Scientist: The target is dTTP/UTP pyrophosphatase from Anaerobiospirillum: MTASELILASSSPRRRDFLNKMGVSFTIMKPDTDETVLVGEEPYEYVMRMAHEKAMAIAEFHPDDVVLAADTVVVIGDVILGKPTDREDAKRILRLLSGRTHEVLTAVSVVCEREQKVRELMVNTRVTFAPLSEELIDTYVASGECDDKSGAYAVQGVGSMFIEKVEGSVSSVVGLPICQVRQILAEFGIQPHPVDASQWA

The starting binder is this nanobody: DVQLVESGGGLVQAGGSLRLSCAASGFTFSLYIMYWGRQAPGKGREWVSGIFMVVGLAAYASSVKGRFTISRDNAKNTLYLQMNNLKPEDTALYYCAKDDHNSGGMYYWGQGTQVTVSS

Modelled complex:
């Protein structure tokens, strides 16, 4: 008998890399969803709805498979900070985060339609930035690392030099709370077989 | 084909209560976020409440928070709205909606059930 397949409903290289390191077998399918924030929607509602809609965009066509999706937003105050629209916007975002604590919310949705089974969660991580000089911001933005990142920084990359403190899940800030994801995948009969660290990208 | 059928509306005096139901078919109910919305005469549609698949995760418009309670029974494919301490401003056509990944948010509206609150 063939076990259910795992589909990662995400084009994120970081999420792919996490699942590869966990040693689970999966395929990737990019969901096509409308990511517009609804009027009056709070950040936790938005990120959880996005994760679920991305999962369902794939699961409706693959009812026998386990579909994993996630969504990540950066929040300061009540404002969701998306990906920068251009490099000047990236500088604006980094100035806003400078010397402050912001939140990174990652939501996960795991669905199997055949089993009529869904698991969902949201992980909130607080990230504190050191004060950033204009020169540091300019140099970082010029590197291009921020161009496709919510909040205009990457915790895994050069942007880590901005971070004084992380309170929560580091993997969640990167894009997938793998501690919680491992446990959820086990509920769907998917067990990790971590690969040799020398094979990690 | 998605079908959403609302019931439980009626005429009620201010301060009273009603419980609305929405019978769902044509999709796997337990896998979708569900919503209640309303439309008063001469006004646009207003989001009222939403509920995720996990019991207890619900959201409410500020105008109804503390008075209305959304719930779902996945075994019966039914969405509920308990409305307490009703006010004349709550007079509207109430309808349920299903979340849809193509449209983003509330989609596939039912035909509605009328709630009329007299002073």
């Amino acid at each position: 008998m063939t076990a259910s397949e795992l589909i990662l409903a995400s084009s994120s290289p970081r999420r792919r890399d996490f699942l590869n390191k966990m040693g689970v077998s999966f395929t990737i399918m990019k969901p096509d969803t409308d990511e517009t924030v609804l009027v009056g929607e709070e950040p936790y509602e938005y990120v959880m709805r996005m994760a679920h809609e991305k999962a369902m965009a794939i699961a409706e066509f693959h009812p026998d498979d386990v579909v994993l999706a996630a969504d990540t937003v950066v929040v300061i105050g009540d404002v969701i900070l998306g990906k920068p629209t251009d490099r000047e916007d990236a500088k604006r975002i980094l100035r806003l985060l400078s010397g402050r604590t912001h939140e990174v919310l990652t939501a996960v949705s795991v669905v199997c339609e055949r089993e009529q089974k869904v698991r969902e969660l949201m992980v909130n991580t607080r990230v504190t930035f050191a004060p950033l000089s204009e020169e540091l911001i300019d140099t970082y933005v010029a590197s291009g690392e921020c161009d496709d990142k919510s909040g205009a920084y990457a915790v895994q990359g050069v942007g880590s030099m901005f971070i004084e403190k992380v309170e929560g899940s580091v993997s969640s800030v990167v894009g997938l709370p793998i501690c919680q994801v491992r446990q959820i995948l086990a509920e769907f009969g998917i067990q990790p077989h971590p690969v040799d660290a020398s094979q990690w990208a | 084909d998605v079908q959403l059928v609302e019931s439980g509306g009626g005429l009620v005096q201010a301060g009273g209560s009603l419980r609305l139901s929405c019978a769902a078919s044509g999709f796997t109910f337990s896998l979708y976020i569900m919503y209640w919305g309303r439309q008063a005469p001469g006004k646009g549609r207003e989001w009222v409440s939403g509920i995720f698949m996990v019991v207890g995760l619900a959201a409410y418009a500020s105008s109804v928070k503390g008075r209305f309670t959304i719930s779902r029974d996945n075994a019966k494919n039914t969405l509920y709205l308990q409305m307490n301490n009703l006010k004349p401003e709550d007079t509207a056509l109430y309808y349920c909606a299903k979340d849809d990944h193509n449209s983003g948010g509330m989609y596939y509206w039912g035909q509605g059930t009328q709630v009329t609150v007299s002073s």

All structures and binding effects we discuss are computed, not measured.

In the first round, is predicted binding lost with Ile33→Ser/Met53→His, numbering sequentially along the nanobody?

Colleague: Yes, it declines sharply. Binder Ile33 in CDR1 rests against target Arg49 and His52, and Met53 in CDR2 against target His52 and Val118. The variant has no reliable pose. Both substitutions plausibly sacrifice nonpolar packing, but their effects can't be separated.

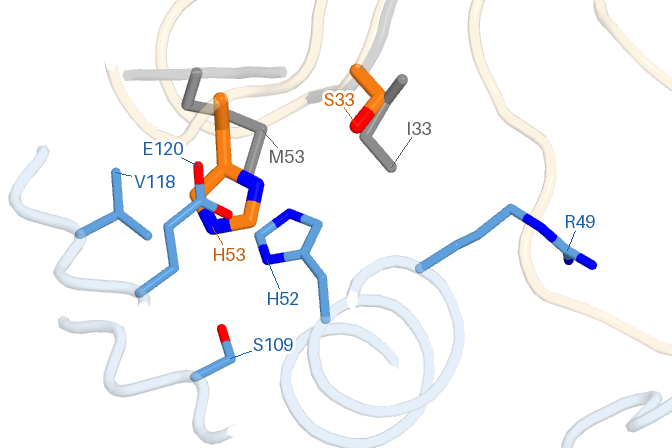
Ile33→Ser/Met53→His overlaid on the earlier pose, with old side chains gray, new ones orange, and target residues including Arg49, His52 and Val118 blue. Each close-up shows one of several predicted models, with close polar atoms joined by dashes; only those that persist from model to model count as bonds in the text.

Scientist: Say whether Thr28→Arg/Phe52→Lys raises predicted binding.

Colleague: It doesn't; it lowers it greatly. Binder Thr28 touches target Gln116, while Phe52 in CDR2 lies against target Glu45, Met48 and Glu120. The variant can't be placed confidently, but lysine may be a poor replacement for the ring despite the nearby acids.

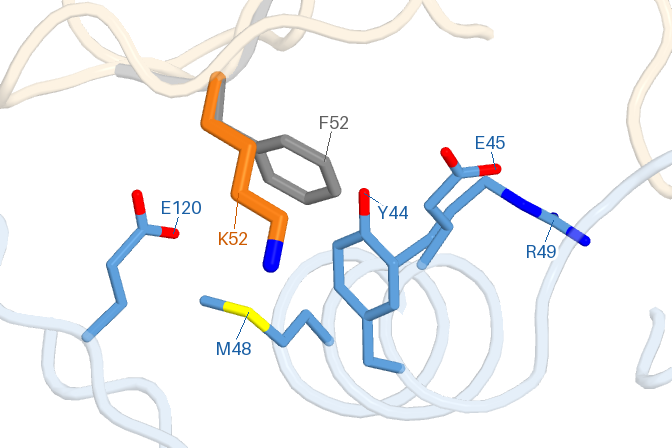
Phe52→Lys overlaid on the earlier pose, near target Glu45, Met48 and Glu120.

Scientist: Would Asp99→Arg be a gain or a loss for binding?

Colleague: A large predicted gain, so this becomes the working design. Binder Asp99 in CDR3 holds a negative charge beside target Glu53. Arginine turns that repulsion into a salt bridge, apparently outweighing its own proximity to target Arg49. Binder Tyr35 also gains a hydrogen bond to that glutamate, though CDR2 gives up some contacts.

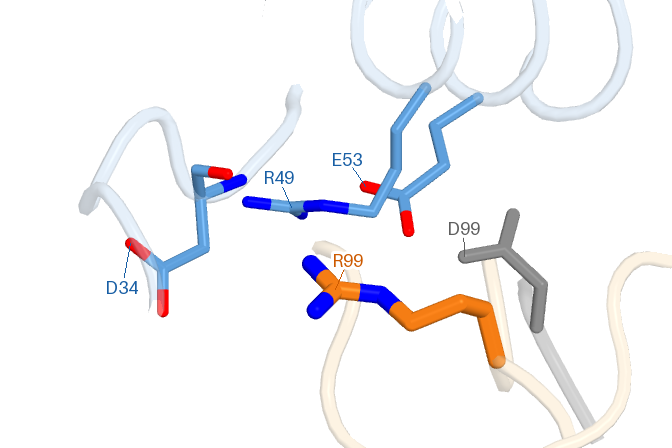
Asp99→Arg, with the old binder overlaid on the new pose, near target Asp34, Arg49 and Glu53.

Scientist: Is modelled binding lost with Leu31→Thr/Val54→Leu?

Colleague: Yes, it falls steeply. Binder Leu31 nestles among target Met56, Glu113, Gln116, Lys117 and Val118. Threonine hydrogen-bonds to the glutamate but loses the methionine and lysine. Binder position 54 lets go of target Val118, and the Arg99 salt bridge disappears, so several losses could contribute.

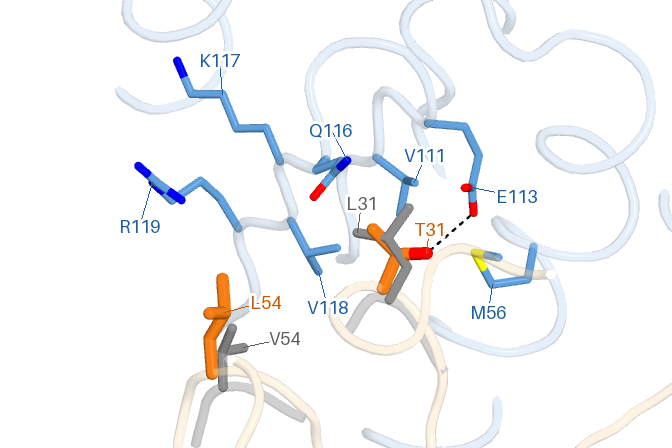
Leu31→Thr/Val54→Leu near target Met56, Glu113, Lys117 and Val118.

Scientist: Say whether Tyr32→Arg/Ile33→Val improves computed binding.

Colleague: It doesn't; it's much weaker, with no dependable pose. Binder Tyr32 touches target Met56 and hydrogen-bonds to target Glu60. Replacing it might hurt, as might shortening the neighbouring isoleucine.

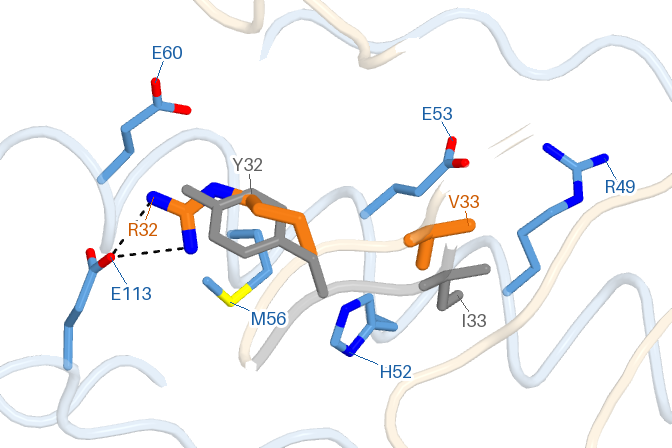
Tyr32→Arg/Ile33→Val near target Arg49, His52, Met56 and Glu60.

Scientist: Would His101→Leu be a gain or a loss?

Colleague: A predicted loss. Binder His101 in CDR3 lies along the target helix at Glu53, Met56, Ala57 and Glu60. Leucine keeps only the first three. Although the binder adds contacts elsewhere, a polar ring seems better suited between two acids.

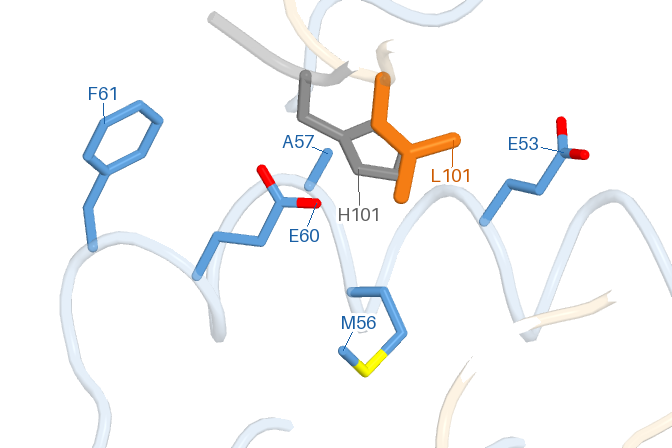
His101→Leu near target Glu53, Met56, Ala57 and Glu60.

Scientist: Is binding expected to drop with Asn102→Ser/Met106→Ala?

Colleague: No, it's expected to rise, and both join the working design. Binder Asn102 leans on target Phe61, which serine only grazes, and position 106 makes no lasting contact either way. Binder Arg99 gains a salt bridge to target Asp34. CDR3 may settle differently, but contacts at the substituted positions don't explain the gain.

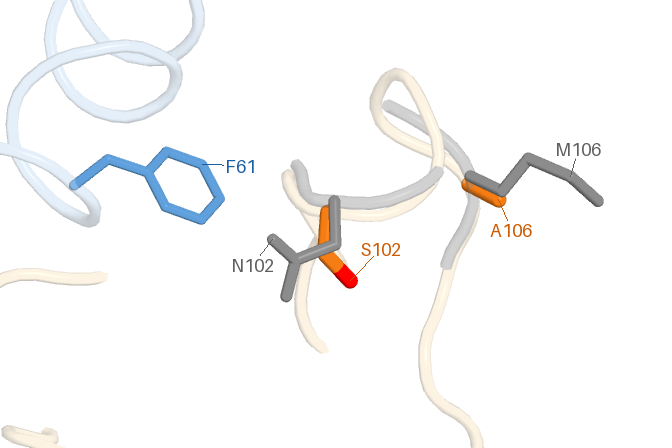
Asn102→Ser/Met106→Ala shown with target Phe61.

Scientist: Say whether Leu31→Tyr/Gly104→Arg raises modelled binding.

Colleague: It doesn't; it lowers it substantially. Binder Tyr31 adds hydrogen bonds to the target backbone but loses leucine's packing against target Met56, Glu113 and Lys117. Binder Arg104 forms a salt bridge with target Asp32, which glycine only brushes, while Arg99 loses its bridge to target Asp34. The new polar contacts apparently can't compensate.

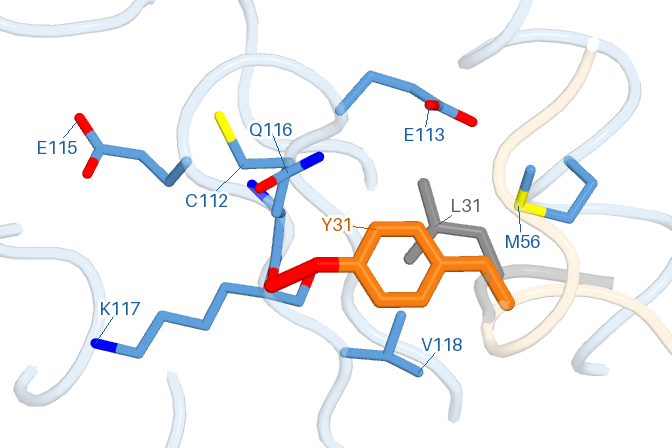
Leu31→Tyr near target Met56, Glu113, Gln116 and Lys117.

Scientist: Would Phe52→Lys/Gly104→Arg help or hurt binding?

Colleague: It's predicted to hurt badly, leaving no trustworthy pose. In the working design, binder Phe52 covers target Met48 and Arg49, so lysine would put like charges together. That is a plausible cause, though replacing the flexible glycine may matter too.

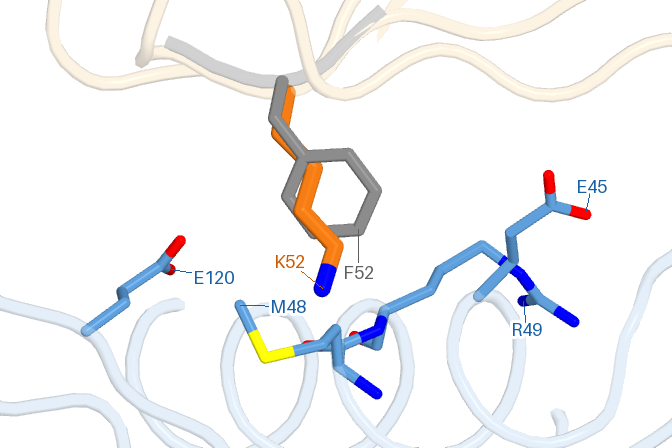
Phe52→Lys overlaid on the earlier pose, near target Met48 and Arg49.

Scientist: Is computed binding lost with Leu31→Gln/His101→Tyr?

Colleague: Yes, it declines sharply. Binder Gln31 merely skims the patch that leucine fills. Binder Tyr101 keeps histidine's packing partners, although neighbouring Asp100 now sits near target Glu60, another acid. I suspect the missing leucine, but the pair doesn't isolate it.

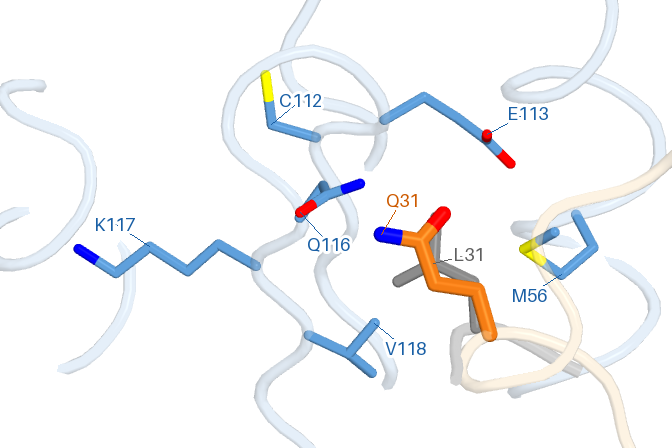
Leu31→Gln near target Met56, Glu113, Gln116 and Val118.

Scientist: Say whether Phe52→Tyr/His101→Tyr strengthens predicted binding.

Colleague: It doesn't; it weakens it. Both rings retain the earlier packing. Binder Tyr52 adds a hydrogen bond to the backbone of target Glu45, and Tyr101 reaches target Phe61. Binder Asp100 again approaches target Glu60, a possible cost, but otherwise the contacts don't account for the decline.

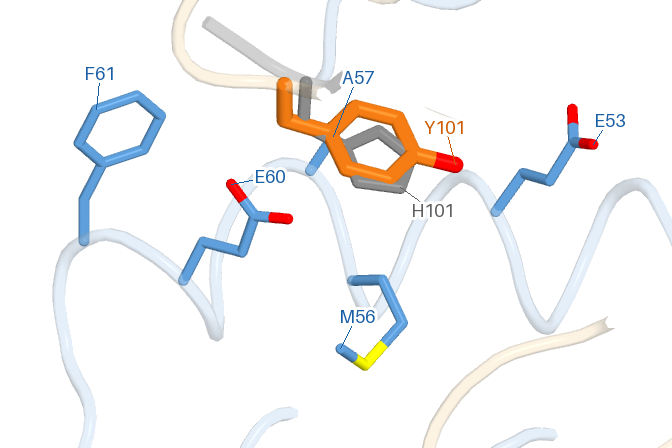
His101→Tyr near target Glu53, Met56, Glu60 and Phe61.

Scientist: Would Ile33→Asp be a gain or a loss?

Colleague: A large predicted loss. Aspartate gives up isoleucine's packing against target Arg49 and His52 and brings a negative charge near target Glu53. As a lone substitution, it is the clearest sign that this position prefers a nonpolar side chain.

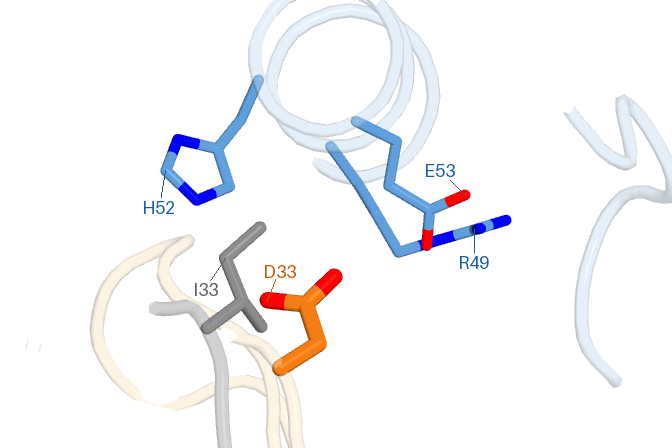
Ile33→Asp near target Arg49, His52 and Glu53.

Scientist: Is predicted binding lost with Tyr32→Thr/Met53→Pro?

Colleague: No, it's gained, and both enter the working design. Binder Thr32 gives up tyrosine's hydrogen bond to target Glu60. Pro53 keeps target His52, while binder Val54 and Val55 take over methionine's contacts with target Val118 and Glu120. Binder Ile33 now reaches target Glu53, though Arg99 loses its salt bridge there. Proline may favorably shape CDR2, but neither substitution can take sole credit.

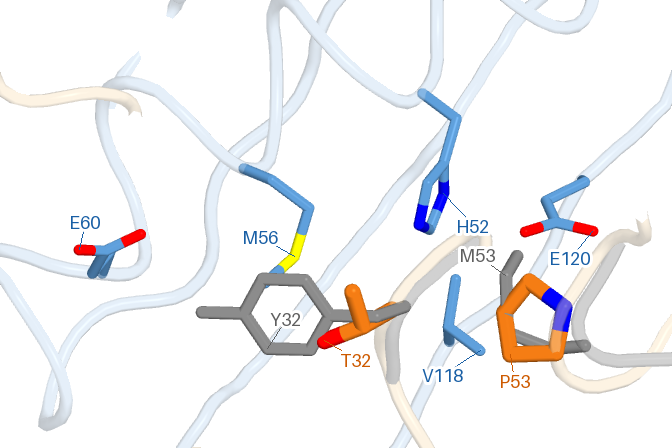
Tyr32→Thr/Met53→Pro near target His52, Met56, Glu60 and Val118.

Scientist: Say whether Tyr35→Gln/Ala59→Tyr raises computed binding.

Colleague: It doesn't; it's about flat. Binder Gln35 loses tyrosine's packing against target Arg49 and hydrogen bond to target Glu53. Binder Tyr59 keeps alanine's contact with target Glu45 and reaches that arginine, while Arg99 regains its lost bridge. These changes may cancel, and neither substitution is kept.

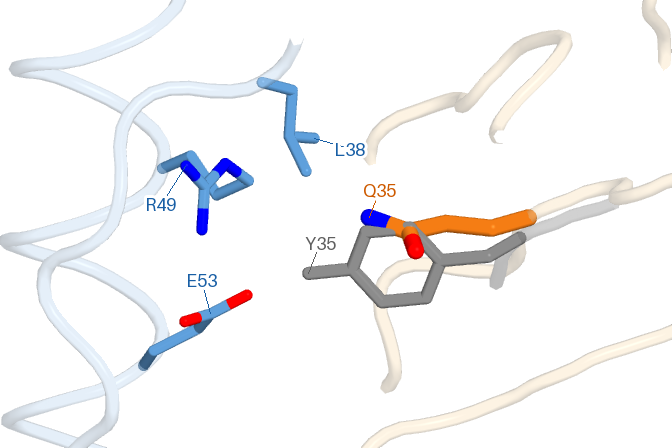
Tyr35→Gln near target Leu38, Arg49 and Glu53.

Scientist: Would Ile33→Thr/Tyr35→His be a gain or a loss?

Colleague: A heavy predicted loss, with the pose uncertain. Binder Ile33 and Tyr35 both engage target Arg49 and Glu53, so smaller, more polar replacements may undermine that shared patch.

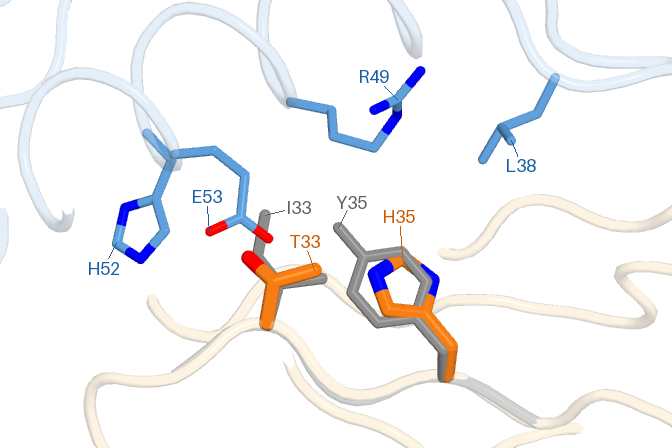
Ile33→Thr/Tyr35→His overlaid on the earlier pose, near target Arg49, His52 and Glu53.

Scientist: Is modelled binding lost with Arg99→Gln?

Colleague: No, it's roughly preserved, and the working design keeps arginine. Glutamine still touches target Glu53, trades the salt bridge with target Asp34 for a hydrogen bond to target Thr33, and avoids repelling target Arg49. The earlier gain here may therefore owe more to removing aspartate than to adding positive charge.

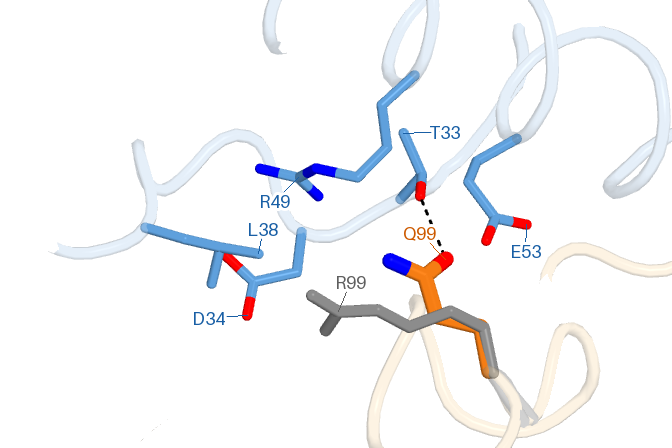
Arg99→Gln near target Thr33, Asp34, Arg49 and Glu53.

Scientist: Which design ranks best overall?

Colleague: The one carrying Tyr32→Thr/Met53→Pro/Asp99→Arg/Asn102→Ser/Met106→Ala, predicted to bind far better than the start: DVQLVESGGGLVQAGGSLRLSCAASGFTFSLTIMYWGRQAPGKGREWVSGIFPVVGLAAYASSVKGRFTISRDNAKNTLYLQMNNLKPEDTALYYCAKRDHSSGGAYYWGQGTQVTVSS

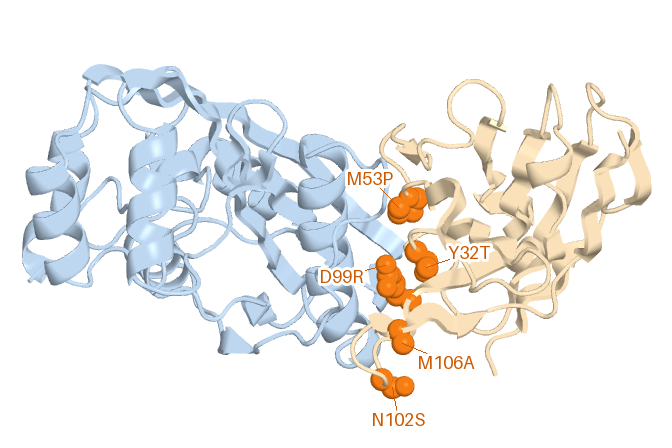
The final complex, with the target pale blue, the binder pale orange, and side chains that differ from the start as orange spheres.

Scientist: What does this target want from a binder?

Colleague: The predictions favor nonpolar packing along the target's helix and neighbouring strand: binder Leu31 against target Met56 and Val118, Ile33 against target Arg49 and His52, and Phe52 against target Met48. The evidence for binder positions 31 and 52 comes only from paired substitutions.

Near target Glu53 and Glu60, they favor histidine at binder position 101 and arginine or glutamine at 99. They also prefer the binder pairs Thr32 with Pro53 and Ser102 with Ala106, despite their sparse contacts.

They argue against acids at binder positions 33 and 99, beside target Glu53, against lysine at 52, and against trading snug nonpolar packing for extra hydrogen bonds.